The site on this thioredoxin domain-containing protein from Lahexavirus posed an awkward chemical problem. Much of it lay in loops, where glycines offered little but backbone, and a tryptophan and other greasy side chains sat among charged and polar ones. A binder had to cover the nonpolar surface without leaving polar groups short of partners.

Target sequence: MTNVKFFTAAWCVNCKNIKPVVEQYANVEYVDIDTEAGMEAASKLGIRGIPTLVKEDGEKISGANIHKVKEFLGVM

Starting nanobody: QVQLVESGGGLVQAGGSLRLSCTASGYTFGIIRMAWYRQAPGKERELVAAIMDYGSTDYADSVKGRFTISRDNTKNTVSLQMDSLKPEDTAVYYCNAALDDEELLIVWHFWGQGTQVTVSS

Folding the sequences together gives this model.
């Protein structure tokens, strides 16, 4: 299964909407942008929006479009 | 596409008060959260207070009971009333807005340039 970092926040409805799909098809490391460490990690990767998924090779996708998320994870 | 302008910073003696204001301009439809962060010299930026468009608030423990965040959605303005100020509150205060882009299903973050608050003992 693909390993991803999932940039998110507790107040993010779009993040909650994609969470089940991401967990079904990937091993997830959550990065909370409301934490000091999460904000720093997002800044270093140029991430300005959530949800954002980042693969181990650095490829990333932002947004909660389920079809695009599944395609990113190799399901579609 | 969103600009944030902070005001209200300055020098105040311990025990005093300041009111910070931040106004969002540009494409402001869909701002769901506004917040204040601060960064003291030699420290990392930390959340001070946040307010959701539906009114829910969140405060850092160090400021609870002393700071009050409020929001005027019609003017896209967030304010931070800071009472009983302490020297430890000295920092640059940054305004932050989260904008929900319903077309892209992304929540974008925007930052102001910061306003200095200095609390002398």
């Amino acid at each position: 299964m693909t390993n991803v970092k999932f940039f998110t926040a507790a107040w993010c409805v779009n993040c909650k909407n994609i969470k089940p799909v991401v967990e079904q098809y990937a091993n997830v490391e959550y990065v909370d942008i409301d934490t000091e460490a999460g904000m720093e990690a997002a800044s270093k990767l140029g991430i300005r929006g959530i949800p954002t998924l980042v693969k181990e090779d650095g490829e990333k996708i932002s947004g909660a479009n389920i079809h695009k998320v599944k395609e990113f994870l190799g399901v579609m | 596409q969103v600009q944030l302008v902070e005001s209200g910073g300055g020098l105040v003696q311990a025990g005093g008060s300041l009111r910070l204001s931040c106004t969002a301009s540009g494409y402001t439809f869909g701002i769901i959260r506004m917040a204040w962060y601060r960064q003291a010299p030699g420290k990392e930026r930390e959340l001070v207070a946040a307010i959701m468009d539906y009114g829910s608030t969140d405060y850092a423990d160090s400021v609870k009971g002393r700071f009050t965040i409020s929001r005027d959605n019609t003017k896209n303005t967030v304010s931070l009333q800071m009472d009983s100020l302490k020297p430890e509150d000295t920092a640059v205060y940054y305004c932050n807005a989260a904008l929900d882009d319903e077309e892209l299903l992304i929540v974008w973050h925007f930052w102001g340039q910061g306003t200095q608050v200095t609390v002398s003992s």

The nanobody laid its CDR3 loop along the target's backbone, while CDR1, CDR2 and CDR3 surrounded target W11 and the framework met target M39. All structures were computed, and each effect below rested on a model's rating of the interface rather than on measurement. Residues belong to the binder unless marked as the target's.

## Mutant 1: D100Y and L105G

In CDR3, D100 hydrogen-bonded to target N14, while L105 rested against target A64 and paired with its backbone. Checked in silico, the two swaps looked like a downgrade and were dropped. The model could not place this mutant reliably, so neither swap could be singled out.

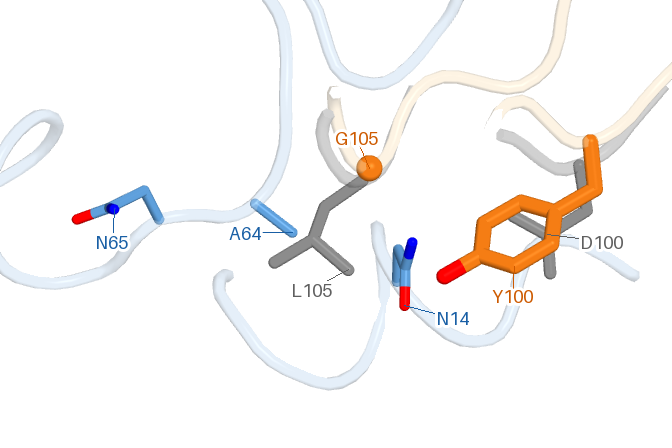
D100Y and L105G near target N14, A64 and N65, with old side chains gray, new ones orange and target residues blue. Dashes in these pictures mark polar contacts in a single prediction; some don't hold up in repeat predictions, and the text doesn't count them.

## Mutant 2: L105G

Alone, L105G removed the side chain that touched target A64. Swapped into the running best, it left predicted binding about the same and was not kept. G105 retained the backbone bond to target A64 and added one to target N14, perhaps offsetting the lost packing. This suggested that the previous loss came from D100Y, alone or in combination.

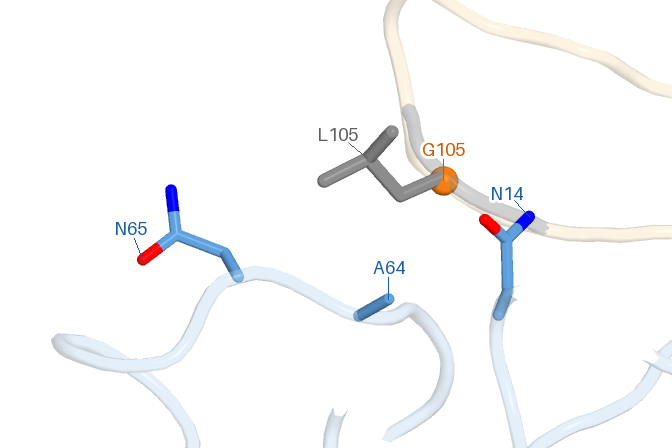
L105G beside target N14, A64 and N65.

## Mutant 3: V107I

V107, in CDR3, leaned on target W11 and shared a backbone hydrogen bond with target I50. For V107I, the model expected binding to hold, and valine stayed. Isoleucine kept both contacts and reached target C12, while R33 lost its salt bridge to target D34. There seemed to be room for another carbon, but no net reward.

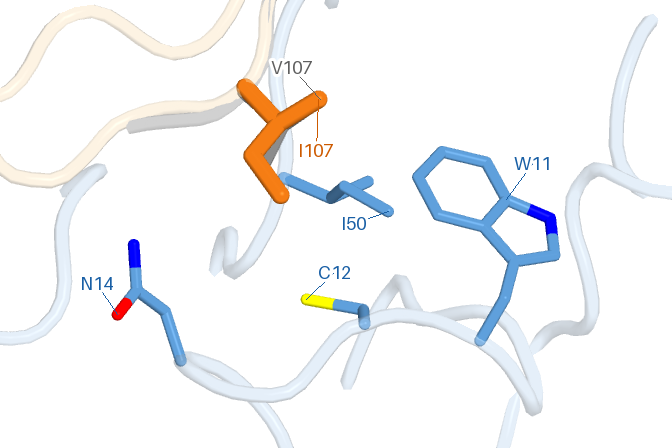
V107I among target W11, C12, N14 and I50.

## Mutant 4: R33G

In CDR1, R33 lay against target W11 and formed the salt bridge to target D34. On computation, R33G looked like a severe downgrade and was discarded. No dependable binding geometry emerged. Glycine removed both charge and packing surface and may have loosened the backbone, so several causes were possible.

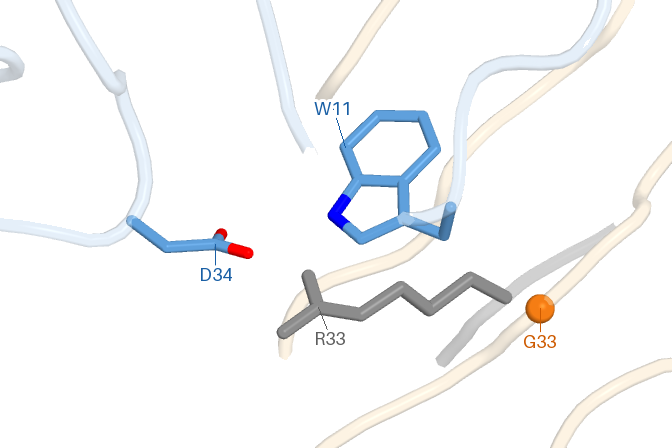
R33G beside target W11 and D34.

## Mutant 5: I106S

I106, in CDR3, covered target G49, S62 and G63. Introduced into the running best, I106S impaired predicted binding and was rejected. The modelled complex was too uncertain to read, but a small, polar serine probably could not replace isoleucine's nonpolar cover over this glycine-rich patch.

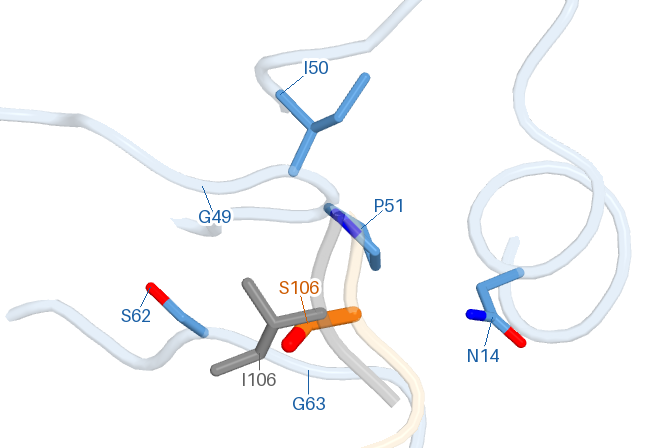
I106S with target residues including G49, S62 and G63.

## Mutant 6: I32Y and D100K

I32 in CDR1 touched target W11, and D100 in CDR3 bonded to target N14. For this pair, the model expected little change in binding, and neither swap was kept. Y32 still met target W11 and added a hydrogen bond to its backbone, whereas K100 found no lasting partner. H109 traded packing against target W11 for target R48, and the R33 salt bridge disappeared. Gains and losses may have cancelled.

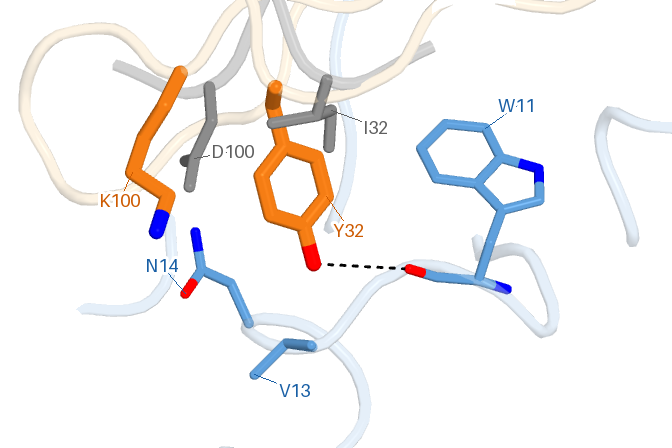
I32Y and D100K near target W11, V13 and N14.

## Mutant 7: R33M

R33M put a long, uncharged side chain where arginine had met target W11 and D34. Checked computationally, it looked like a major downgrade, so arginine stayed. The model settled on no trustworthy arrangement. Greasy length alone appeared insufficient, yet mutants 3 and 6 had lost the salt bridge without a net penalty. Arginine's shape or charge probably mattered beyond that one pairing.

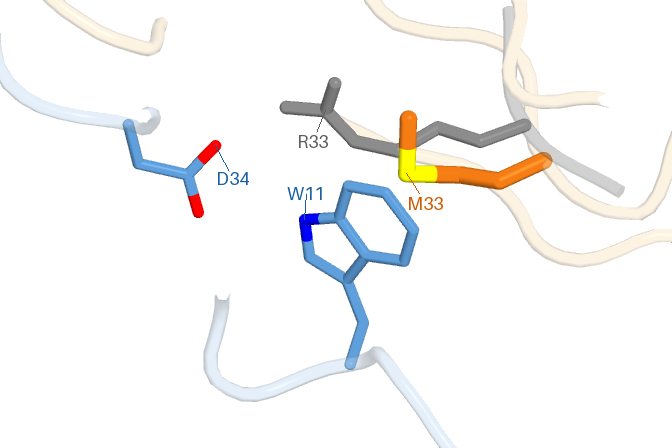
R33M beside target W11 and D34.

## Mutant 8: R33S and L104V

R33S shortened the same neighbour of target W11 and D34, while L104V altered a CDR3 residue that only grazed target G63 and A64. Placed in the running best, the pair sharply weakened predicted binding and was dropped. No reliable contacts could be read. The earlier arginine swaps made R33S the likelier cause, although L104V was never tested alone.

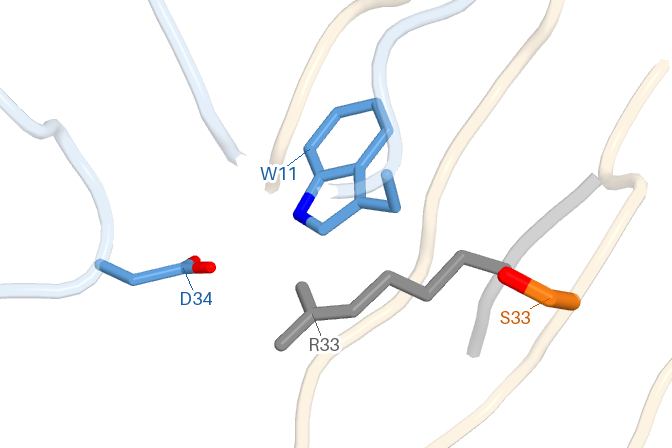
R33S beside target W11 and D34.

## Mutant 9: L99D and L105G

L99, in CDR3, had no persistent target contact, while L105 met target A64 through side chain and backbone. For these swaps together, the model expected binding to rise, and the mutant became the running best. G105 again bonded through its backbone to target N14 and A64, but D99 gained no steady partner. Since L105G alone had been neutral, L99D apparently made the difference, at least alongside glycine. The contacts did not explain why.

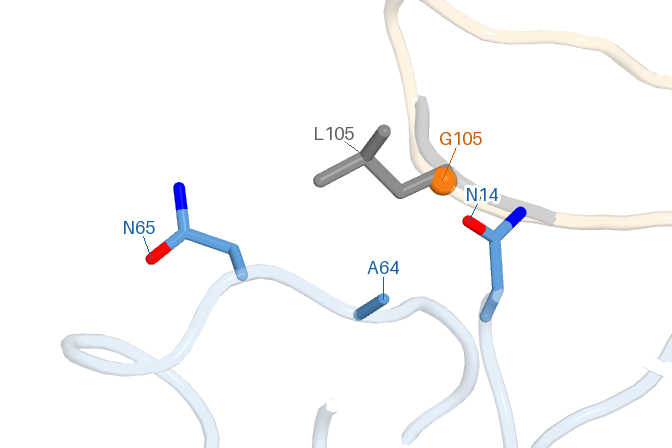
L105G near target N14, A64 and N65.

## Mutant 10: G30R

G30 sat in CDR1 without consistently touching the target. In silico, G30R looked like an upgrade, and it was carried forward with L99D and L105G. Arginine made no stable contact either, so any effect was presumably indirect, perhaps through loop shape or overall charge.

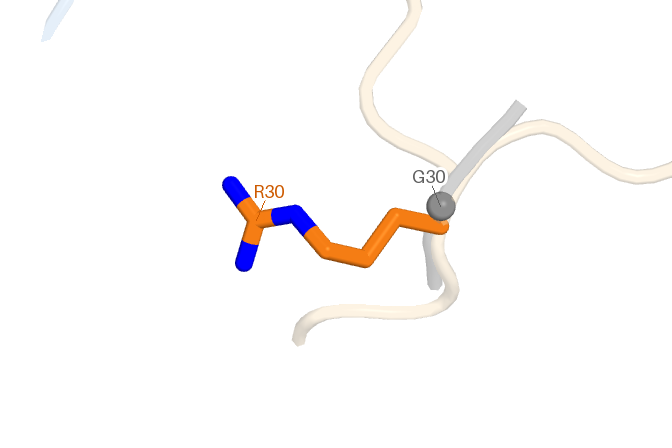
G30R, with no target residue close enough to be drawn.

## Mutant 11: I106Y

I106Y placed an aromatic ring where isoleucine covered target G49, S62 and G63. Swapped into the running best, it reduced predicted binding and was set aside. Tyrosine kept those contacts, reached target I50 and hydrogen-bonded to the backbone of target G49. L104 also gained a backbone bond to target A64, but W108 lost its packing against target G49. The larger ring may have disturbed the loop's fit despite the added contacts.

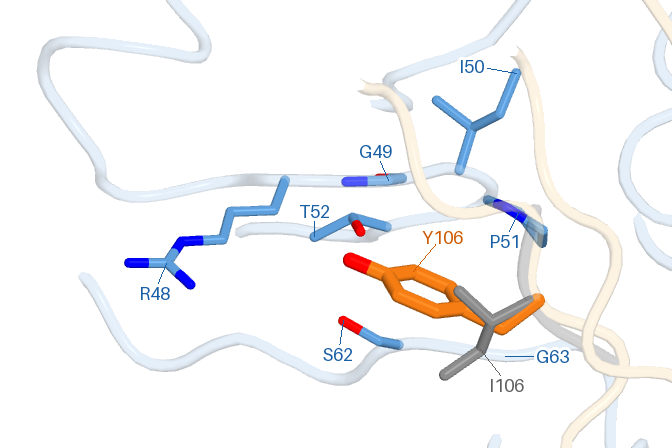
I106Y with target residues including G49, I50, S62 and G63.

## Mutant 12: I106L and F110Q

I106L moved the branch point of the side chain over target G49, S62 and G63, while F110Q replaced a CDR3 ring that just brushed target R48. The model expected binding to fall steeply, and both swaps were rejected. L106 kept the old contacts and added target I50, while Q110 still only skimmed target R48. As with tyrosine, L104 bonded to target A64 and W108 came away from target G49. That recurring shift hinted that isoleucine's shape mattered, but losing phenylalanine could also have contributed.

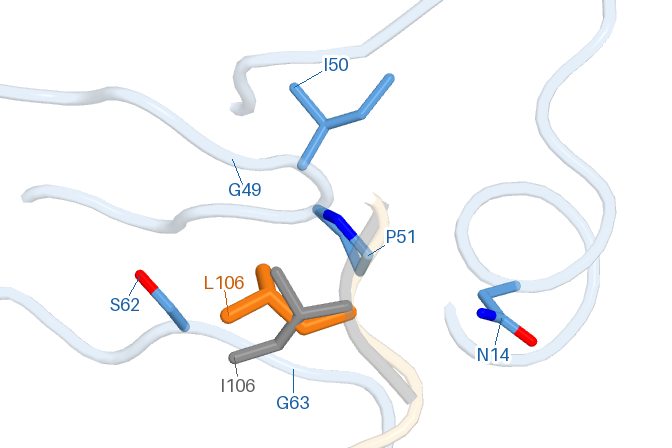
I106L with target residues including G49, I50, S62 and G63.

## Mutant 13: W108Q

W108, in CDR3, spread its ring across target R48 and G49. Checked in silico, W108Q looked like a large downgrade, and tryptophan stayed. Glutamine scarcely reached either residue. The broad, flat indole probably suited the arginine and adjoining bare backbone in a way that a narrow polar chain could not.

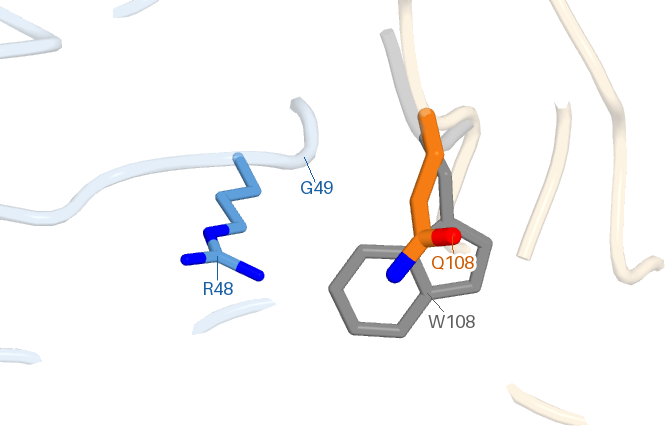
W108Q beside target R48 and G49.

## Mutant 14: H109L

By this stage H109, in CDR3, touched target I33 and paired with the backbone of target R48. Built into the running best, H109L greatly boosted predicted binding and was kept. Leucine preserved both interactions and added packing against target W11, a contact histidine had made in the starting design. A fully nonpolar side chain likely suited these greasy neighbours better, since burying histidine means stripping water from its ring nitrogens.

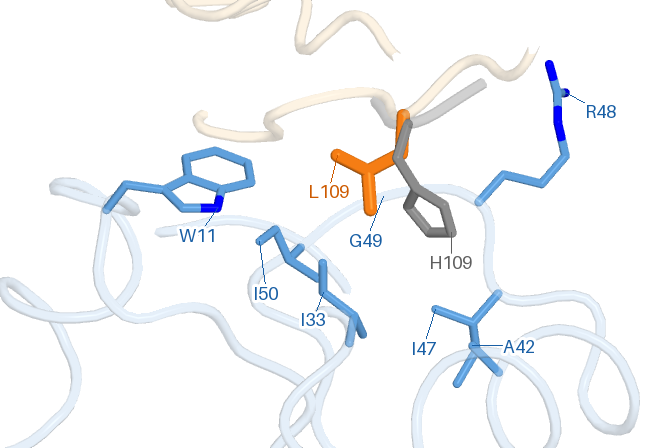
H109L with target residues including W11, I33 and R48.

## Mutant 15: F110W

In the new running best, F110 of CDR3 had no sustained target contact. For F110W, the model expected binding to stay level, so phenylalanine remained. Tryptophan settled against target R48, but this contact apparently added little, perhaps because W108 already covered that arginine.

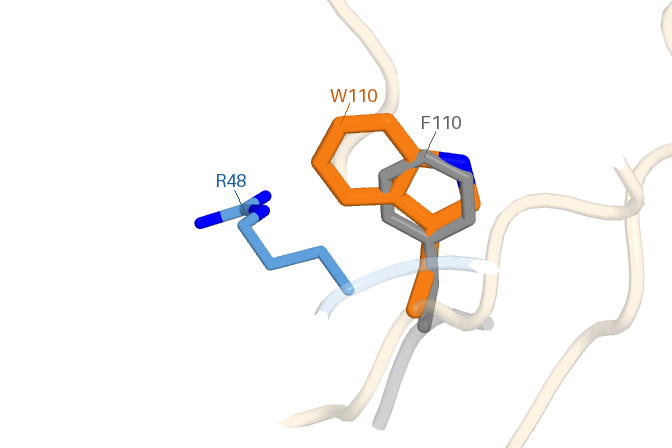
F110W beside target R48.

## Mutant 16: V107T

V107T exchanged a methyl for a hydroxyl on the CDR3 residue that met target W11 and the backbone of target I50. Computationally it looked like a wash and was not adopted. Threonine retained both contacts and hydrogen-bonded to target N14, while L109 reached target I50. The new bond may merely have repaid the cost of taking the hydroxyl out of water.

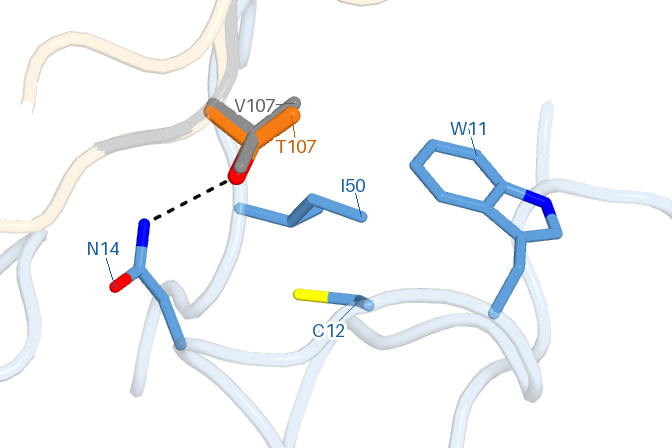
V107T among target W11, C12, N14 and I50.

## What the predictions favored

The overall best was mutant 14, carrying G30R, L99D, L105G and H109L. It was predicted to bind far better than the start, with a confidently modelled interface.

Final sequence: QVQLVESGGGLVQAGGSLRLSCTASGYTFRIIRMAWYRQAPGKERELVAAIMDYGSTDYADSVKGRFTISRDNTKNTVSLQMDSLKPEDTAVYYCNAADDDEELGIVWLFWGQGTQVTVSS

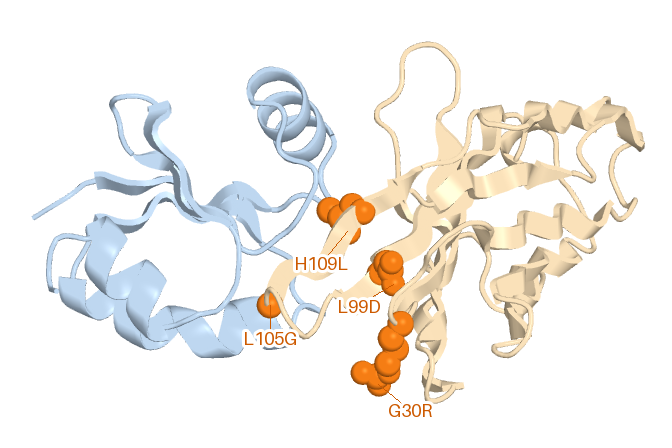
The whole final complex, with the target pale blue, the binder pale orange and side chains that differ from the start as orange spheres.

The predictions favored a CDR3 whose backbone paired with target A64, I50 and R48 through positions 105, 107 and 109. Along it, they preferred isoleucine at 106 over the glycine-rich patch, a broad aromatic ring at 108 against target R48 and G49, and nonpolar leucine at 109 against target W11 and I33. Position 107 accepted all three beta-branched residues, and 105 needed no side chain. In CDR1, arginine at 33 beside target W11 outperformed every alternative tried. Framework residues Y37, E44, R45 and W111 completed the interface around target D34, E36 and M39, but were never varied.

Away from direct contact, the model favored arginine at 30 and, alongside G105, aspartate at 99. It argued against replacing R33, shrinking W108, reshaping I106 and, less certainly, placing tyrosine at 100. Extra contacts alone did not ensure better predicted binding, which seemed to depend more on side chains that fitted their neighbours without disturbing the rest of the loop.